Shaping a minibinder for an angiopoietin-4-like protein

Our target is angiopoietin-4-like isoform X1 from the ananassae subgroup of fruit flies, possibly just one domain of it. Its site consists of exposed strands and hydrophobic side chains, bordered by loops and charged residues.

Target sequence: MSKTKTEAQTEALTDRCRPTSNGAFEVQDIQIPNTESFKVVCRSSKILASDLMMVYRKPFNSKEFNRTLEQYTSGFGNVSTIQTRGFFIGLERLHLLTNKNPHELIIFVYPSGKLKEIRCDNFVLGSKSEGYIVKTLSECSADSSILSQGLKFATFDLNDENSHRNKAHKWGFGWWIDSGCVL

Starting minibinder, 63 residues: RRKATKEELSELKKEIMEANRGEMEEYDKLIKEMEDDDDDDEEERRRRRARFLLIFLILKSIN

A model of the two together, with the target as the first chain:
């Protein structure tokens, strides 16, 4: 129980990914102020001097994503560089990160056999009391069809206005869902 | 700066495609099997497919 203090002198944890070796994916510990540290998958580019943080990775047909609101709030899954393993850092962490400073959102989605990439310049997630609403999602390179500003997060155990609602049950994973939305 | 981001994302896209190639084949086969049920409208088909989607979200800090 004694090694953690020594590391704090050389590299203090921040809420940003650090550069990765040769632009590879790496698991890193990060810390949002006043919260416990947690693991994310990071990747950097020396051209951009930028940090990419993978916060959500759902592989094909993952039953492990049929999780409760509590699990989605706090995060779940094994954070690793193995891309066929799923994880989510949690809605609360995503809310805190996107409210602390500006972030772009990059979405990869595989519909109909073609990997689609969407880049949005502004992404802000609302608080728990706001239903983790997509508060801002703007200046996107294309329509993602899966994520829109104004959508609130839903899980199978969320039983609010339910007759219109529990599409998370039908889809088999939690997501920002609208009545009548195609995702 | 937007161009440099595009180049980096192209490389990331290739890595995701390569790492998931086998499961993409399984997914494509599953979708074909679902398409053989022509009783549902297009909206309902999209809802059934949603649970099988691969989805990655990546943040980039602007500062």
């Amino acid at each position: 129980m004694s090694k953690t203090k020594t590391e704090a002198q050389t590299e203090a944890l921040t809420d940003r990914c650090r550069p990765t070796s040769n632009g590879a994916f790496e698991v890193q510990d990060i810390q949002i102020p006043n919260t416990e540290s947690f693991k994310v998958v990071c990747r950097s580019s020396k051209i951009l001097a930028s940090d990419l943080m993978m916060v959500y990775r759902k592989p094909f047909n993952s039953k492990e994503f049929n999780r409760t609101l509590e699990q989605y709030t706090s995060g779940f899954g094994n954070v690793s560089t193995i891309q066929t393993r799923g994880f989510f850092i949690g809605l609360e962490r995503l809310h805190l990160l996107t409210n602390k400073n500006p972030h772009e959102l990059i979405i990869f989605v595989y519909p109909s056999g073609k990997l689609k990439e969407i880049r949005c310049d502004n992404f802000v997630l609302g608080s728990k009391s706001e239903g983790y609403i997509v508060k801002t999602l703007s200046e996107c390179s294309a329509d993602s069809s899966i994520l829109s500003q104004g959508l609130k997060f839903a899980t199978f155990d969320l039983n609010d206005e339910n007759s219109h609602r529990n599409k998370a049950h039908k889809w088999g994973f939690g997501w920002w869902i609208d009545s009548g939305c195609v995702l | 700066r937007r161009k440099a981001t595009k180049e980096e994302l192209s490389e990331l896209k290739k890595e995701i495609m390569e790492a998931n190639r086998g499961e993409m084949e399984e997914y494509d086969k599953l979708i074909k099997e679902m398409e053989d049920d022509d009783d549902d409208d297009e909206e309902e088909r999209r809802r059934r497919r949603a649970r099988f989607l691969l989805i990655f979200l990546i943040l980039k800090s602007i500062n």

The binder meets this site with two helices and a strand that pairs with the target's backbone. All structures and outcomes here are model predictions rather than experimental results. Each step mutates the working design, our best binder so far.

Does Leu9Lys/Lys60Glu strengthen the binder's hold on the target? No, predicted binding stays roughly where it was. On the binder's strand, Glu60 gains a salt bridge to target Arg119 and a hydrogen bond to Ser50, but sits near the target's negative Glu104. In the first helix, Lys9 loses leucine's contacts with target Ile106 and Arg119. Gains and losses may cancel, and we keep the starting design.

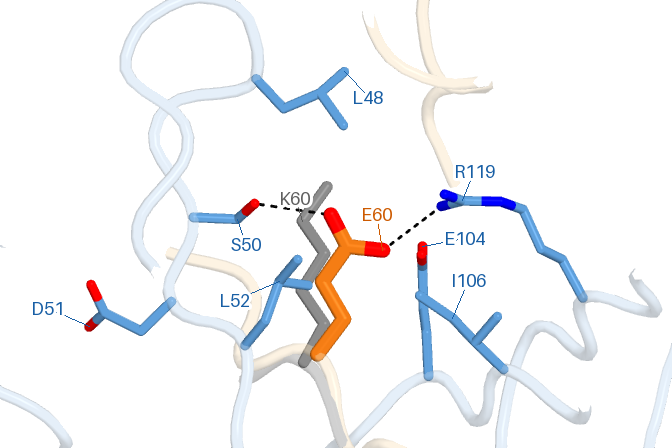
Lys60Glu near target Ser50, Glu104 and Arg119, with the old side chain gray, the new one orange and target residues blue. Only one of the repeated predictions is pictured each time, with dashes for its possible hydrogen bonds; the text follows the consensus of the predictions, so the two can differ.

Is the binder worse than the working design after Asp28Tyr/Leu54Val? Yes, it is predicted to bind worse. Binder Asp28, in the first helix, hydrogen-bonds to target Tyr110; tyrosine instead rests against target Ser112 and Gly113. In the loop before the binder's strand, Val54 keeps leucine's contacts and adds packing with target Pro59 and Tyr110. The lost hydrogen bond is a plausible cause, but either mutation could be responsible. We drop both.

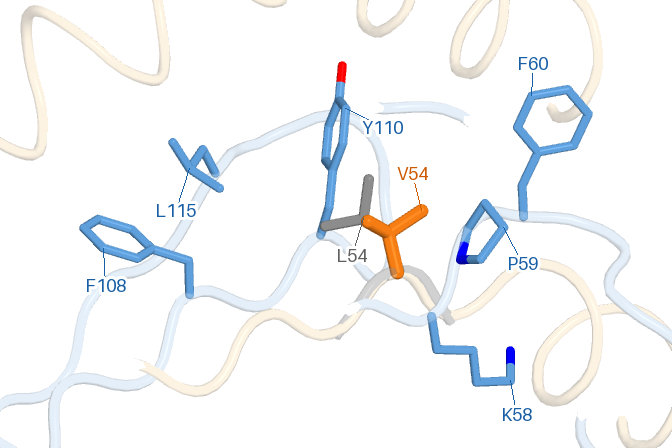
Leu54Val beside target Pro59, Phe60 and Tyr110.

Would you expect Lys13Arg/Tyr27Phe to help the binder engage the target? No, modelled engagement seems unaffected. Both are conservative changes in the first helix. Arg13 preserves the hydrogen bond to target Leu115's backbone but loses touch with Phe108, while the binder's Phe27 stays against target Phe60 and Tyr110 and also reaches Pro111. Neither is carried forward.

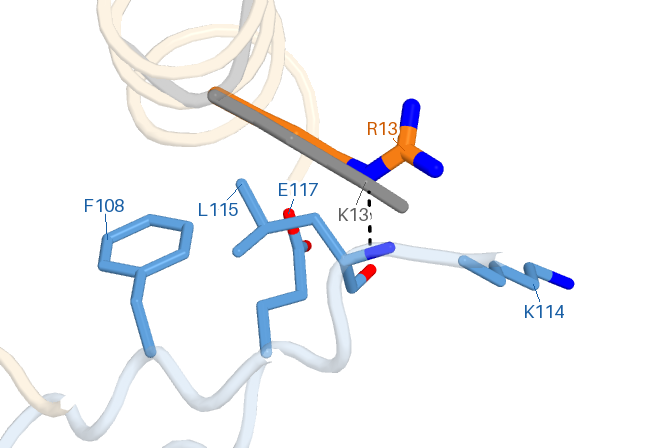
Lys13Arg near target Phe108, Leu115 and Glu117.

How does the Phe52Ala/Phe56Tyr variant stack up against the working design? It comes out ahead on predicted binding. On the strand, Tyr56 retains the ring's contacts with target Met54, Arg57 and Phe108, and adds hydrogen bonds to the side chain and backbone of target Gln83. Ala52, ending the second helix, gives up packing against target Asn61 but keeps their backbone hydrogen bond. A hydroxyl finding a polar partner is an attractive explanation, though the mutations are not tested separately. This becomes the working design.

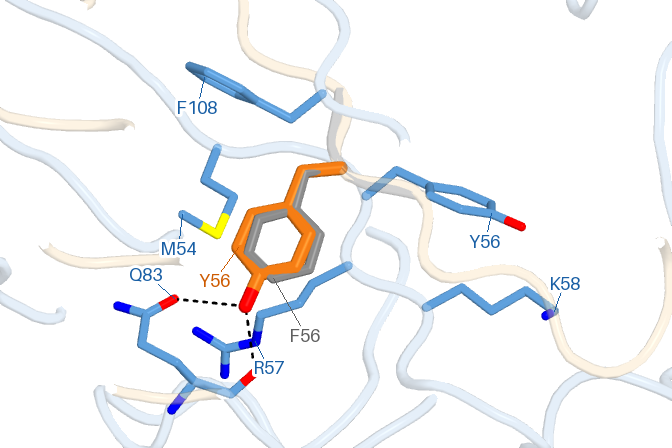
Phe56Tyr among target Met54, Arg57, Gln83 and Phe108.

What happens to binding if we go with Ala52Arg/Ile55Tyr? Very little, according to the prediction. Arg52 adds a hydrogen bond and packing with target Asn61. On the strand, Tyr55 stays against target Tyr56 and Phe173 but trades Ile146 and Trp175 for Val109. The larger ring seems to be accommodated without net benefit, so the working design stands.

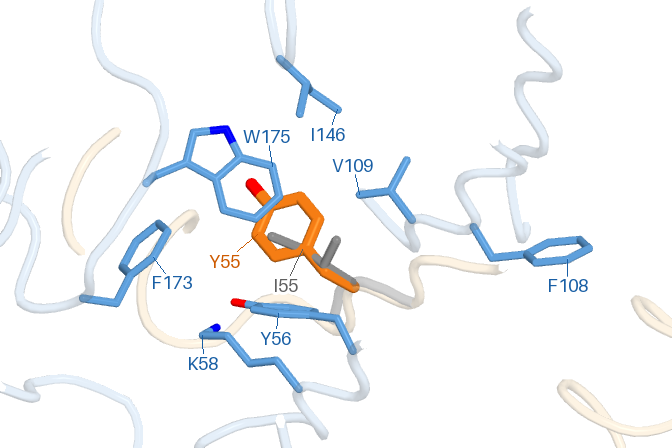
Ile55Tyr among target Tyr56, Val109, Ile146, Phe173 and Trp175.

Suppose someone swaps in Glu23Phe/Ser61Ala. Would that be an upgrade? No, computed binding makes it more of a wash. In the first helix, Phe23 meets target Phe60 and Thr84 just as glutamate does. At the strand's end, Ala61 gives up serine's hydrogen bond to target Asn101 and leans on target Arg16, suggesting that bond is dispensable. We leave this pair behind.

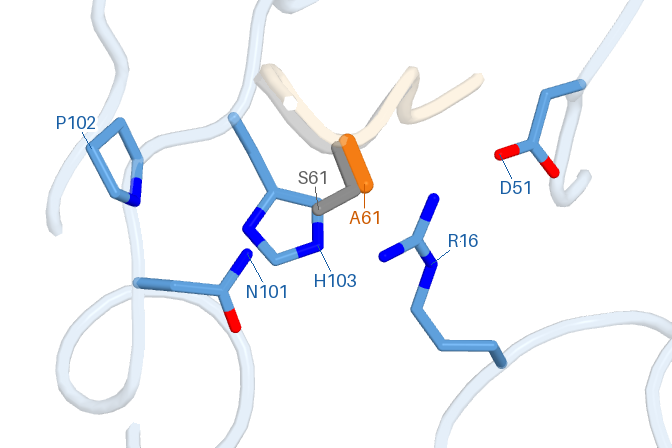
Ser61Ala near target Arg16 and Asn101.

Does Leu9Asp/Glu43Thr tighten the binder's grip? No, predicted binding is about the same. Asp9 exchanges leucine's packing against target Ile106 and Arg119 for a salt bridge with that arginine, perhaps offset by the target's nearby Glu117. In the second helix, Glu43 only grazes target Lys170, and threonine makes no lasting contact. The working design is unchanged.

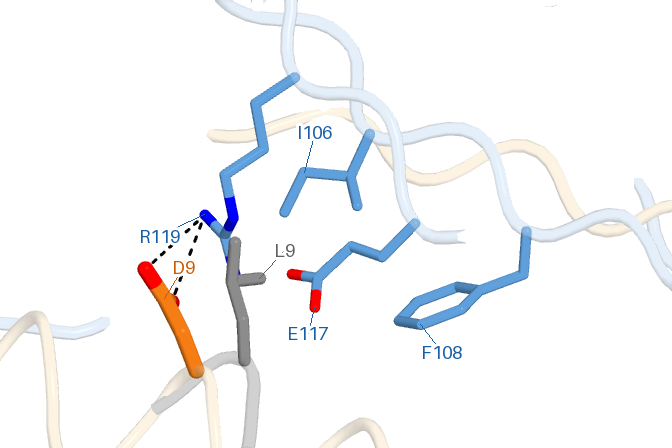
Leu9Asp near target Ile106, Glu117 and Arg119.

Is the binder any worse after Ala50Leu/Ile62Val? No, it is expected to bind about as well. In the second helix, Leu50 settles against target Trp171 and Phe173, where alanine makes little contact. In the binder's tail, the smaller Val62 keeps target Pro102 and His103 but loses Glu104. With no net gain, we adopt neither.

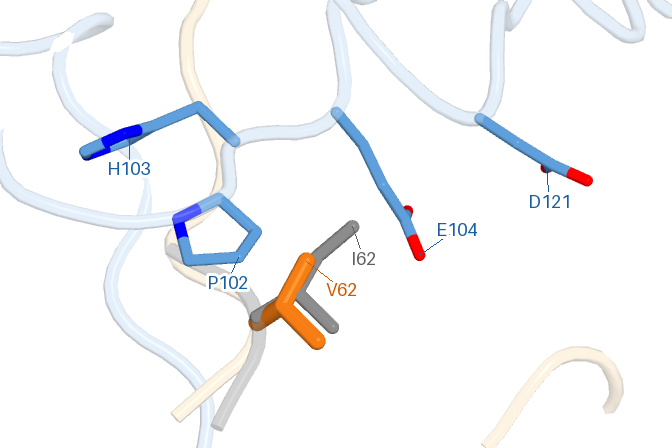
Ile62Val beside target Pro102, His103 and Glu104.

Should Arg2Lys/Lys3Arg help the binder engage? No, modelled engagement hardly moves. Both mutations preserve positive charge in the binder's opening loop. Arg3 keeps the salt bridge to target Asp121, but leaves Glu104 and approaches the target's like-charged Arg119. Binder position 2 scarcely participates either way. We keep the working design.

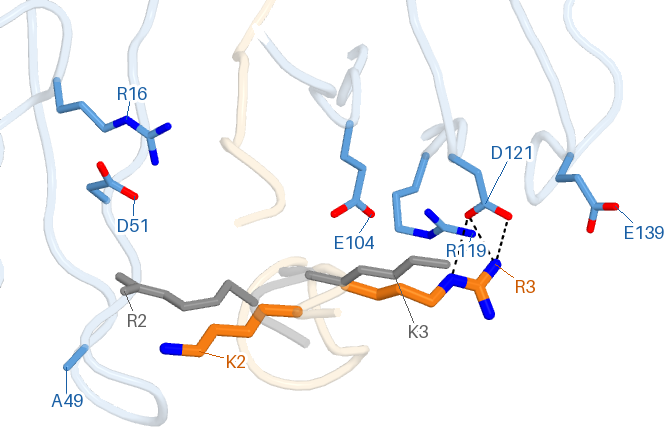
Arg2Lys and Lys3Arg with target Glu104, Arg119 and Asp121.

How does Ala50Ile/Ser61Asn compare with the working design? It is roughly level in predicted binding. Ile50 reaches target Trp171 and Phe173, as leucine does, and Asn61 replaces the hydrogen bond to target Asn101 with contacts to Arg16 and His103. Again, a pair that adds bulk at binder position 50 brings no evident advantage, and we set it aside.

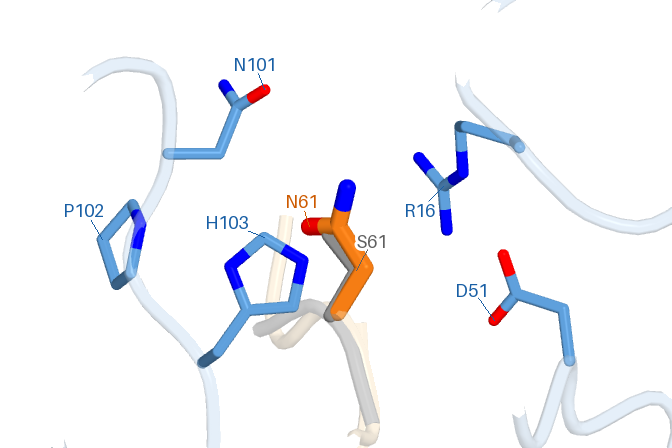
Ser61Asn near target Arg16, Asn101 and His103.

What happens if we go with Arg47Asn/Ile62Leu? Predicted binding improves. In the second helix, Arg47 lies against target Lys170, positive beside positive. Neutral Asn47 removes that pairing, touching and hydrogen-bonding to target Trp171 instead. Leu62 keeps isoleucine's contacts with target Pro102, His103 and Glu104. Relief of repulsion could explain the gain, but so could a subtly better fit of leucine. Both enter the working design.

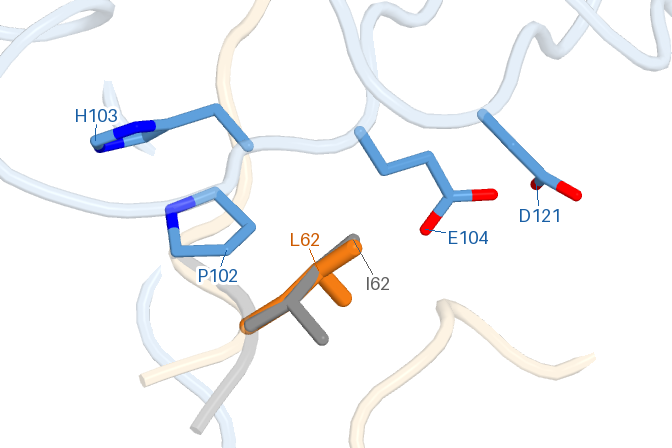
Ile62Leu beside target Pro102, His103 and Glu104.

Suppose we now swap in Leu12Ile/Asn47Arg. Is that an upgrade? No, the prediction is a wash. In the first helix, Ile12 retains target Phe25 and Phe108 and adds Arg43. The binder's restored Arg47 loses the hydrogen bond to target Trp171 and returns beside Lys170. Either Ile12 compensates, or Asn47 matters less than its contacts suggest. We stay with Leu12 and Asn47.

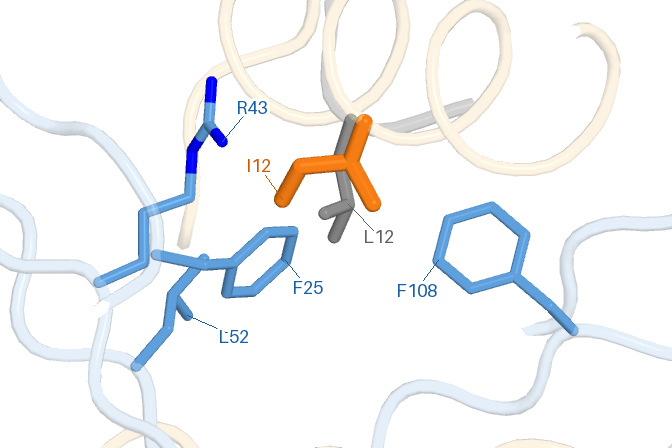
Leu12Ile among target Phe25, Arg43 and Phe108.

Does Ile58Gln/Ser61Asn strengthen the hold? No, computed binding stays about where it was. On the strand, Gln58 loses side-chain contact with target Leu52 and Ile106, yet still touches Met54 and Phe108 and keeps the backbone bond to Ile106. That may be why a polar residue is tolerated here. Binder Asn61 again leaves target Asn101 for His103. Neither mutation is kept.

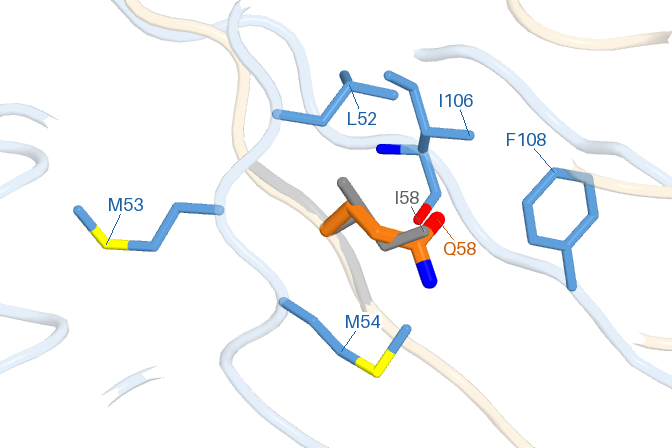
Ile58Gln among target Leu52, Met54, Ile106 and Phe108.

Is the binder worse after Asp28Asn/Arg51Lys? No, it is predicted to bind about the same. Asn28 loses hydrogen bonds to target Ser112 and Gly113 but, unlike the earlier tyrosine, preserves the one to Tyr110. In the second helix, Lys51 still lies against target Trp171, without arginine's bonds to the backbone of Lys170 and Trp171. Those lost bonds appear expendable, and the working design stands.

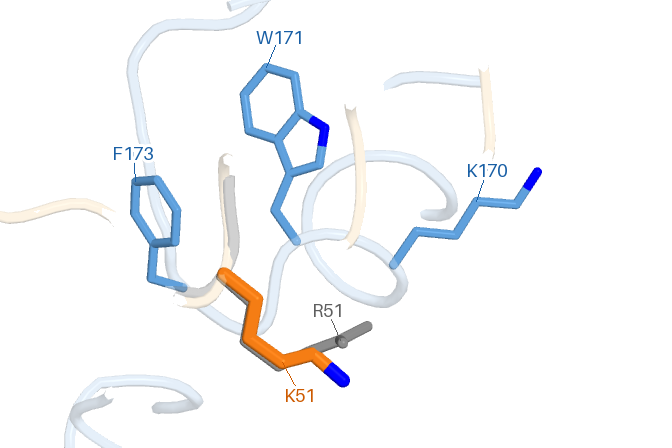
Arg51Lys near target Lys170, Trp171 and Phe173.

Would you expect Ala19Leu/Leu59His to help engagement? No, it is predicted to hinder it severely. On the strand, Leu59 sits in a largely hydrophobic pocket of target Val55, Leu94, Leu97, Thr98, His103 and Phe123, with a backbone bond to Met53. His59 loses that bond and most of the pocket, lying instead against target Arg16, Asn101 and His103. In the first helix, position 19 moves from target Gln83 to Phe25, and the binder's pose shifts. A polar ring probably suits the pocket poorly, though the bulkier Leu19 may contribute. We discard both.

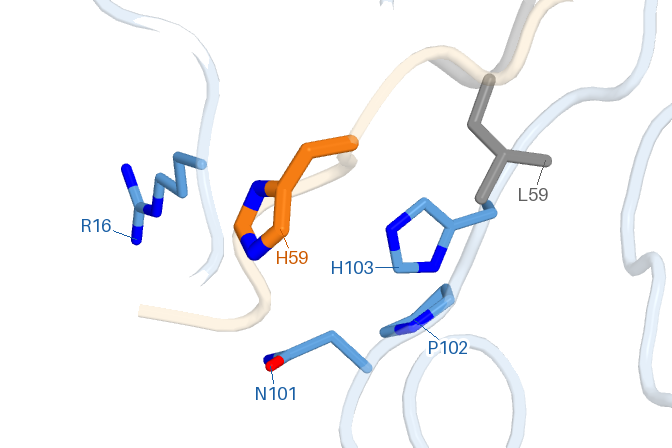
Leu59His near target Arg16, Asn101 and His103, with the old binder laid onto the new pose.

The best design overall therefore carries Arg47Asn/Phe52Ala/Phe56Tyr/Ile62Leu. It is predicted to bind better than the start, with a confidently modelled interface.

Final sequence: RRKATKEELSELKKEIMEANRGEMEEYDKLIKEMEDDDDDDEEERRNRRARALLIYLILKSLN

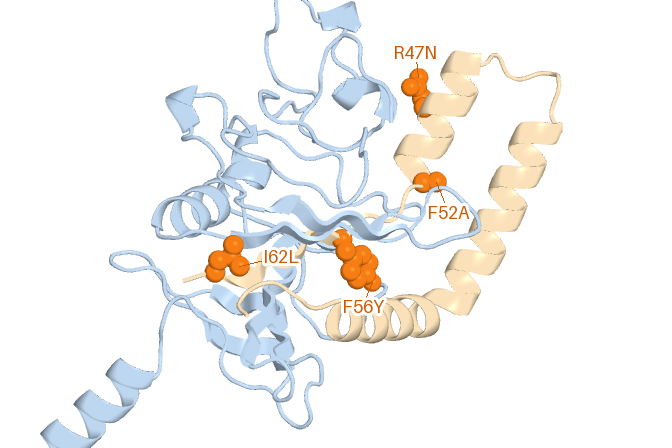
The final complex, with the target pale blue, the binder pale orange and the side chains changed from the start as orange spheres.

So what does this target want? The predictions favor a backbone-paired binder strand with hydrophobic side chains at 55, 57 and 59, and tyrosine at 56 reaching target Gln83. Alongside it, the binder's Leu12, Ile16, Met24 and Tyr27 cover a patch formed by target Phe25, Phe60, Phe108, Tyr110 and Leu115, while aspartate or asparagine at binder position 28 bonds to target Tyr110. The binder's Tyr56 is favored together with Ala52, and Asn47 together with Leu62, so the credit belongs to pairs.

Variants with new salt bridges at the rim or more bulk at binder position 50 offer no predicted gain. The changes to avoid are Asp28Tyr/Leu54Val and, above all, Ala19Leu/Leu59His, whose likely lesson is to keep an aliphatic side chain in the target's hydrophobic pocket.